# Changing a minibinder against a Solanum SKP1-like protein

The target is a SKP1-like protein from Solanum.

Target sequence: MASKKLVLKSSDGDEFEIEESIAVQSGTIKNMVDDDYTLIPLPNVNTQKLILIIEYMNKHAEKTDSNEEEIKEFDKEFLKDKNYQNMFELVVAANYLHISDLMNLLCQTIADRIKNKSVKAIREIFGIINDYTPEEEERVREEHKWAHEGEDIDESLD

Starting binder sequence: MSAEEVAEELAEADAEFNRAVIKFLQTLVTMAKLQEKLDDDDEDDSEETREETEEELEAAQEELREAKEDVEETAEYLEALERLA

Predicted structure:
């Protein structure tokens, strides 16, 4: 029997149709499907993140023993143009949705990019990622102002 | 130290660095979820539940500081090993 279609509703109210067999890569969505839901609201995932996550899930649903290299190349291109903040926002969304393979991909990619940086650069990158929580104190931001000289952000980040 | 021994030590140091970064990122995710819970005006929660969430956030902030230190320490060790190679 062919997979049923689901409708995923973003926090922005946009709706996206997806096959159930693809969407159950998300543990969160799988649990709702198991409870007979076919319209699945995702209040913690905005439209921009949901589009990216659907793209990821569609490609990874194609995975077979014969196309592993194609999948690896997709993953590389999927993240190629994303900075640390973009990737961390996806980490949060992937965690909410319980997509283990996407979580692992994102965290490993961040770690690989950080690995070859100086300790000073790593501290700056952590400041960028940590700014995802906007209630961070103004004092932390003012310390970054005073430390702007000698900033060694990798040019390839942008 | 032989070239083979250096390569093995580098692989272990690399794995430790990866684990430290992953721990740091997981802690940040935990903090973001706790902060969202506090910022969400879901008023079904009691003030005692809100206080518990604030305590959890404070504990996660301490865990984050420790995870950040672990990343920095493993990064420094990796740099030192790469200079020896």
């Amino acid at each position: 029997m062919a997979s049923k279609k689901l409708v995923l509703k973003s926090s922005d109210g946009d709706e996206f149709e997806i096959e159930e067999s693809i969407a159950v890569q998300s543990g969160t969505i799988k649990n709702m499907v198991d409870d007979d839901y076919t319209l699945i609201p995702l209040p913690n995932v905005n439209t921009q993140k949901l589009i990216l996550i659907i793209e990821y899930m569609n490609k990874h649903a194609e995975k077979t023993d014969s196309n592993e290299e194609e999948i690896k190349e997709f993953d590389k291109e999927f993240l190629k143009d994303k900075n640390y903040q973009n990737m961390f926002e996806l980490v949060v969304a992937a965690n909410y949705l319980h997509i283990s393979d996407l979580m692992n991909l994102l965290c490993q990619t961040i770690a690989d990019r950080i690995k070859n940086k100086s300790v000073k650069a790593i501290r700056e990158i952590f400041g960028i990622i940590n700014d995802y929580t906007p209630e961070e104190e103004e004092r932390v931001r003012e310390e970054h102002k005073w430390a702007h000289e000698g900033e060694d952000i990798d040019e390839s980040l942008d | 130290m032989s070239a083979e021994e250096v390569a093995e030590e580098l692989a272990e140091a690399d794995a430790e660095f990866n684990r430290a970064v992953i721990k740091f990122l997981q802690t940040l995710v935990t903090m973001a979820k706790l902060q969202e819970k506090l910022d969400d005006d879901d008023e079904d929660d009691s003030e005692e539940t809100r206080e518990e969430t604030e305590e959890e956030l404070e504990a996660a902030q301490e865990e984050l500081r420790e995870a950040k230190e672990d990343v920095e320490e493993t990064a420094e060790y990796l740099e030192a090993l790469e200079r020896l190679a």

All structures and binding outcomes here come from computed predictions, and none is measured.

## Q to R at position 35, E to D at position 72

This mutant is less likely to bind than the starting design, by the model, and is set aside. Binder Q35, on helix 1, has no stable target contact. E72, on helix 2, lies against target V119 and forms a salt bridge with R123. Aspartate keeps the charge but may lack the reach, although the mutant's pose is too uncertain to tell.

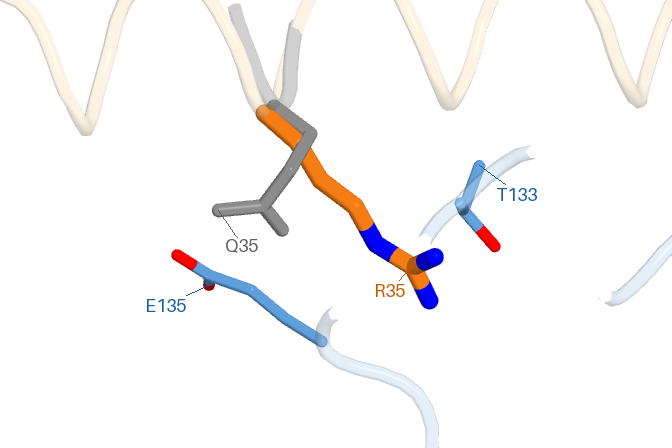
Q to R at position 35, overlaid on the earlier pose near target T133 and E135, with the old side chain gray, the new one orange and target residues blue. Here and below, any dashes link polar atoms that lie close in one sampled model; a bond that most other predictions lack is treated as absent in the text.

## F to Y at position 24, Q to R at position 35

The pair is predicted to strengthen binding, and this mutant becomes the working design. On helix 1, Y24 keeps an aromatic ring against target F126, while R35 makes no lasting contact. Binder V21 now reaches target I114 and binder L25 reaches I129, though binder L78 leaves target K115. Helix 1 may sit more snugly, but neither change can be credited alone.

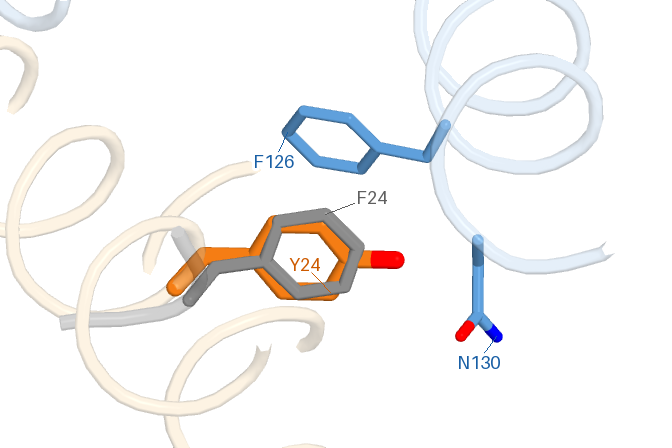
F to Y at position 24, with target F126 and N130.

## V to W at position 21, Y to T at position 24

By the model, this mutant is far less likely to bind. Binder V21 fits against target A111 and I114, where tryptophan may be too bulky, and threonine removes the ring that meets target F126. No reliable pose emerges to check either explanation.

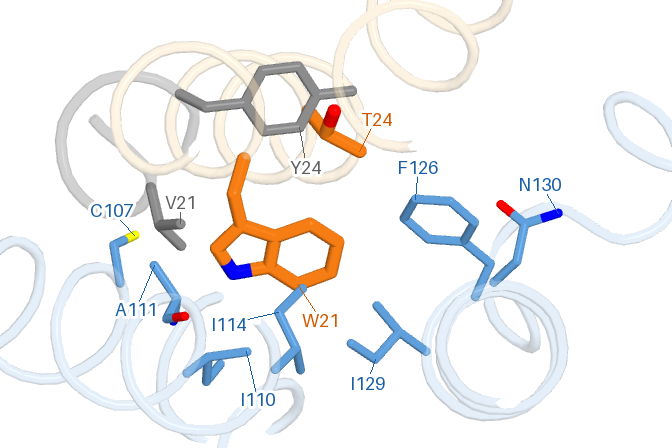
V to W at position 21 and Y to T at position 24, with target residues including A111, I114 and F126.

## E to K at position 72, E to D at position 76

These changes are predicted to weaken binding greatly. Both binder glutamates rest against target V119, and E72 pairs with R123. Lysine probably brings like charges together, while aspartate shortens the nearby acid. The mutant's placement is unresolved, so this remains an inference.

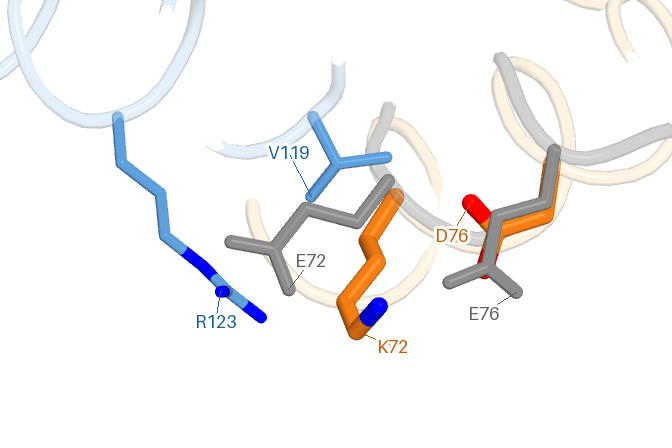
E to K at position 72 and E to D at position 76, overlaid on the earlier pose with target V119 and R123.

## E to Q at position 36, L to F at position 64

The model makes this mutant much less likely to bind. On helix 1, position 36 goes from grazing target N44 to hydrogen bonding with it. On helix 2, F64 only brushes target N130, as leucine does. Contact with target I129 passes from binder L25 to L28. These small differences do not explain the loss.

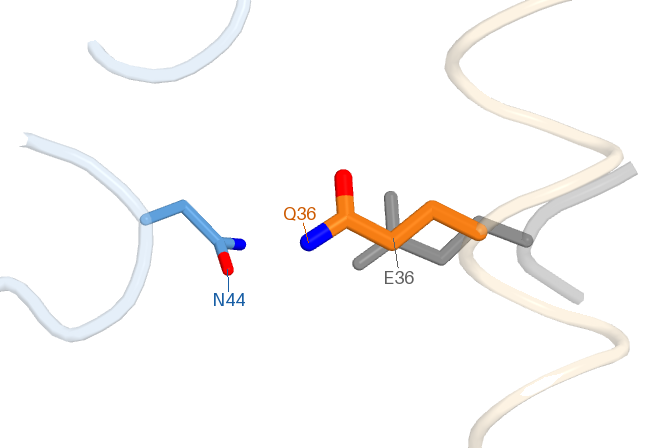
E to Q at position 36, with target N44.

## V to F at position 21, L to A at position 25

A large drop in binding is predicted. Binder L25 fills a hydrophobic patch formed by target F88, C107, I110 and I129. Alanine would leave much of it uncovered, and F21 may crowd target A111 and I114. The model cannot place the mutant reliably.

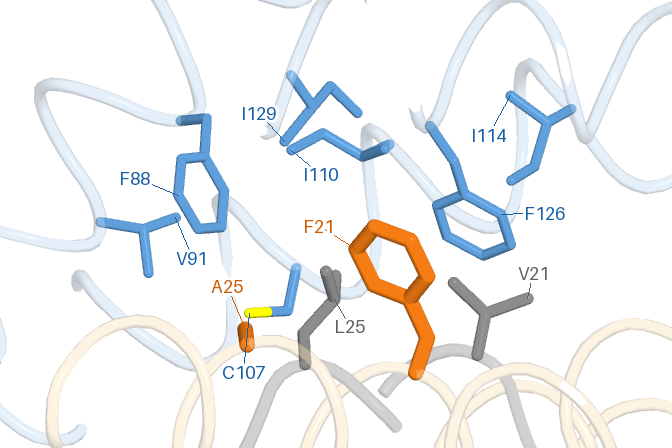
V to F at position 21 and L to A at position 25, with target residues including F88, C107, I110 and I114.

## V to F at position 21, L to H at position 64

This mutant is also far less likely to bind, by the model, and has no dependable pose. Binder L64 makes only glancing contact with target N130, so suspicion falls on F21. Every aromatic tried at 21 accompanies a large predicted loss, suggesting limited room, though always alongside another change.

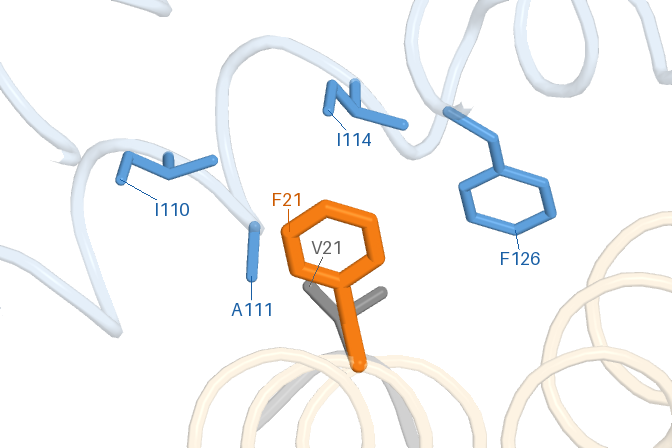
V to F at position 21, with target I110, A111, I114 and F126.

## V to A at position 29, K to N at position 33

Together, these helix 1 changes are predicted to strengthen binding greatly, and both enter the working design. Binder V29 touches target F88 and N95; the smaller A29 also reaches V91 and V92. Binder K33 only skims target N95, whereas N33 hydrogen bonds to it and to the backbone of Y96, and rests against Y96 too.

Elsewhere, binder N18 and T30 gain hydrogen bonds to target Q108 and N95 respectively, and binder Q26 meets target M103. Shorter side chains plausibly let the helix settle closer, with the asparagine amide suiting this polar spot. The share of each change is unknown.

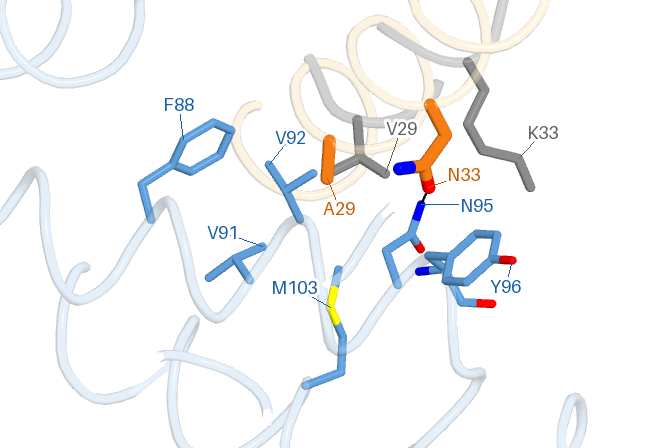
V to A at position 29 and K to N at position 33, with target F88, V91, V92, N95, Y96 and M103.

## V to A at position 71, E to H at position 72

Predicted binding is about the same, so the working design stays. On helix 2, A71 retains valine's contact with target F126. H72 gives up the salt bridge and lies against target I122, R123 and F126, while binder F17 loses target K115. Binder E76 takes over the bridge to R123, which may compensate.

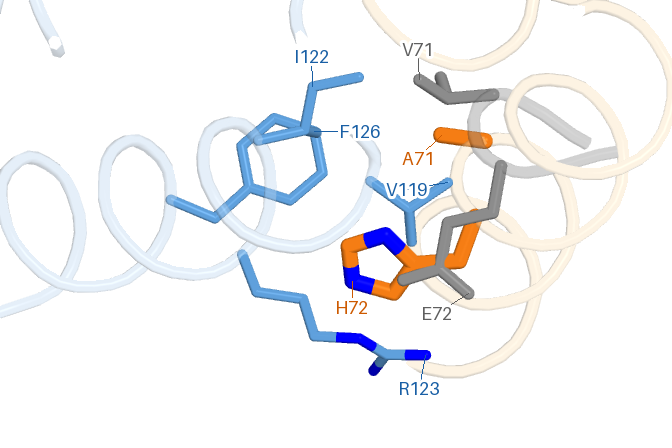
V to A at position 71 and E to H at position 72, with target V119, I122, R123 and F126.

## T to L at position 30, E to R at position 36

By the model, this mutant is about as likely to bind as the working design, and it is not kept. Binder L30 cannot make threonine's hydrogen bond to target N95. R36 bonds to the backbone of target N44, a residue that E36 simply leans on. Binder D14 loses its packing against target K115, and binder N33 its bond to the Y96 backbone. These contacts appear dispensable here.

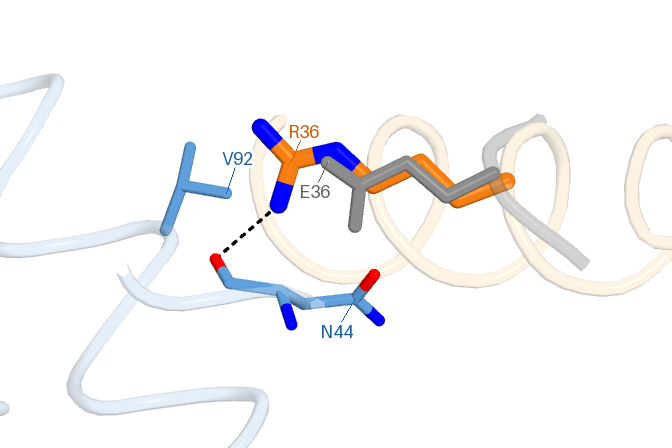
E to R at position 36, with target N44 and V92.

## N to M at position 18, K to I at position 68

Binding is predicted to weaken sharply. The binder adopts a different pose: M18, on helix 1, meets target I114 and V119 in place of asparagine's hydrogen bond to Q108. On helix 2, I68 loses lysine's faint contact with target F126. Added hydrophobic surface may favor this other placement.

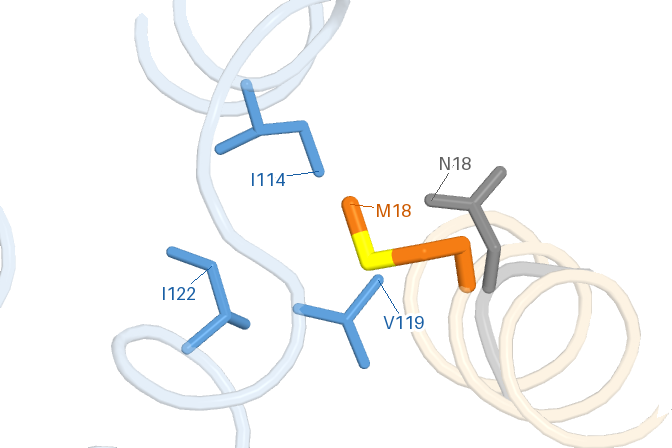
N to M at position 18, with the old binder overlaid on the new pose near target I114, V119 and I122.

## L to V at position 25, E to H at position 36

Predicted binding hardly moves, and the working design stands. Binder V25 keeps leucine's contacts with target F88, C107 and I110 and adds V91, so a smaller branched side chain seems sufficient. H36 stays against target N44 and adds a hydrogen bond, while binder N33 loses its bond to the Y96 backbone.

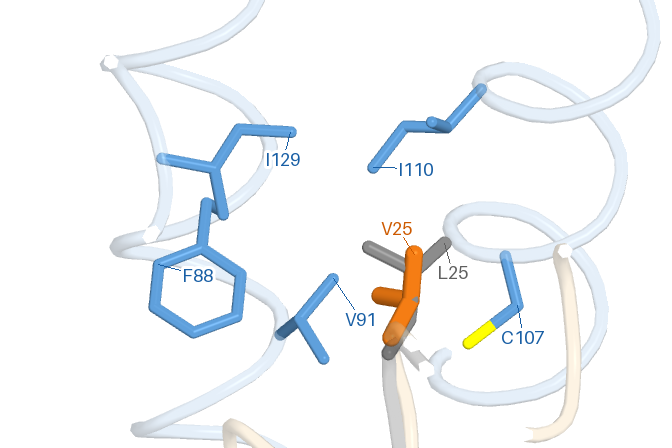
L to V at position 25, with target F88, V91, C107, I110 and I129.

## F to I at position 17, E to G at position 72

The model finds this mutant far less likely to bind. On helix 1, F17 spans target I114, K115 and I122, but I17 only grazes I122. G72 loses the salt bridge to target R123 and may loosen helix 2. Binder A29 also leaves target F88, and binder T30 loses its bond to N95. Stripping both side chains probably unsettles the wider interface.

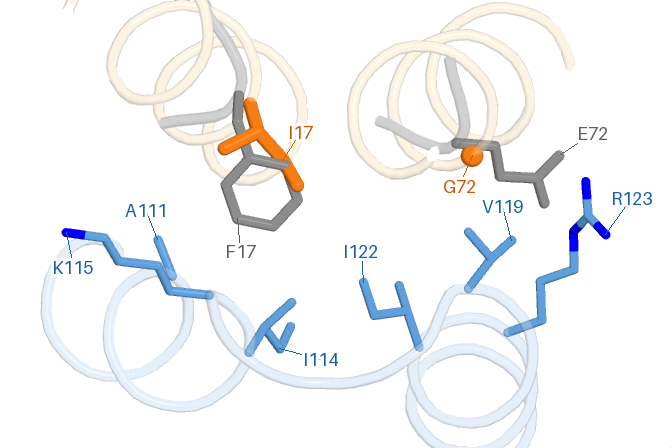
F to I at position 17 and E to G at position 72, with target residues including I114, K115, I122 and R123.

## L to T at position 28, E to S at position 36

These changes leave predicted binding essentially level and are not carried forward. On helix 1, T28 keeps leucine's contacts with target F88 and N130, a partly polar site that may suit either residue. Binder S36 all but loses target N44, suggesting that this contact matters little.

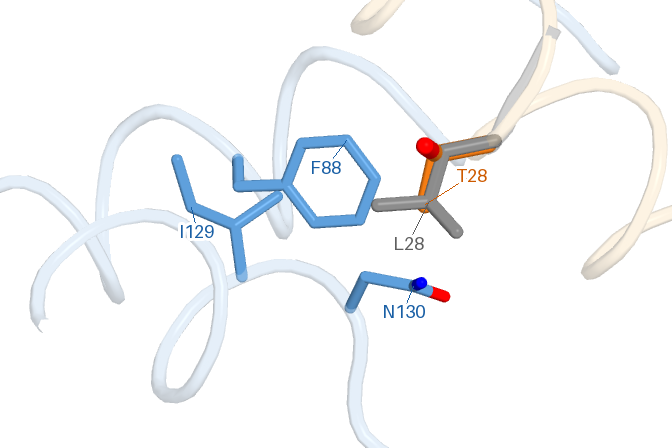
L to T at position 28, with target F88, I129 and N130.

## L to M at position 25, Q to F at position 26

This pair is predicted to weaken binding. Binder M25 keeps leucine's contacts and extends to target F126 and I129, while F26 meets target M103 as glutamine does. Binder N18 loses its hydrogen bond to target Q108, and binder N33 its bond to the Y96 backbone. The larger side chains may displace helix 1 despite touching more of the target.

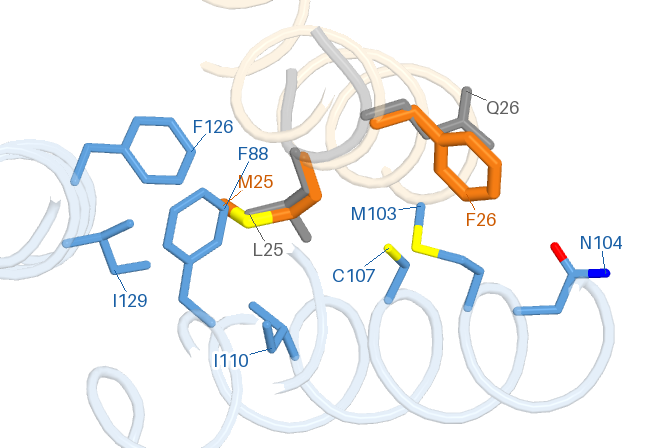
L to M at position 25 and Q to F at position 26, with target residues including F88, M103, F126 and I129.

## The final design and what the target wants

The best design overall carries F to Y at position 24, V to A at 29, K to N at 33 and Q to R at 35. By the model, it is far more likely to bind than the starting design, and its interface is confidently placed.

Final binder sequence: MSAEEVAEELAEADAEFNRAVIKYLQTLATMANLREKLDDDDEDDSEETREETEEELEAAQEELREAKEDVEETAEYLEALERLA

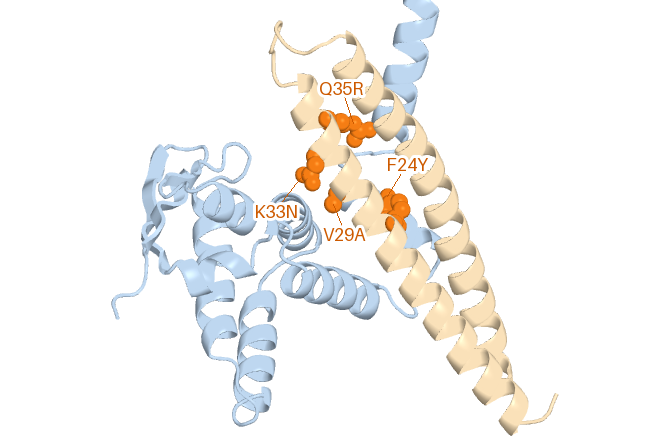
The final complex, with the target pale blue, the binder pale orange and side chains that differ from the start as orange spheres.

Since changes come in pairs, preferences at single positions are inferred. The predictions favor a close-fitting hydrophobic face on binder helix 1: an aromatic at 17 against target I114, K115 and I122; valine at 21 against A111 and I114; tyrosine at 24 against F126; and leucine or valine at 25 against F88, C107 and I110. They most clearly favor a small residue at 29 together with asparagine at 33, beside target N95 and Y96.

Around this face, the predictions favor keeping binder N18 facing target Q108, binder D14 paired with K115, and a glutamate at 72 or 76 able to reach R123. Binder positions 28, 30, 36 and 71 appear tolerant. They disfavor aromatics at 21, stripping back the side chains at 17, 24 or 25, added bulk at 25 and 26 together, hydrophobic replacements at 18 and 68 together, and aspartate, lysine or glycine at 72.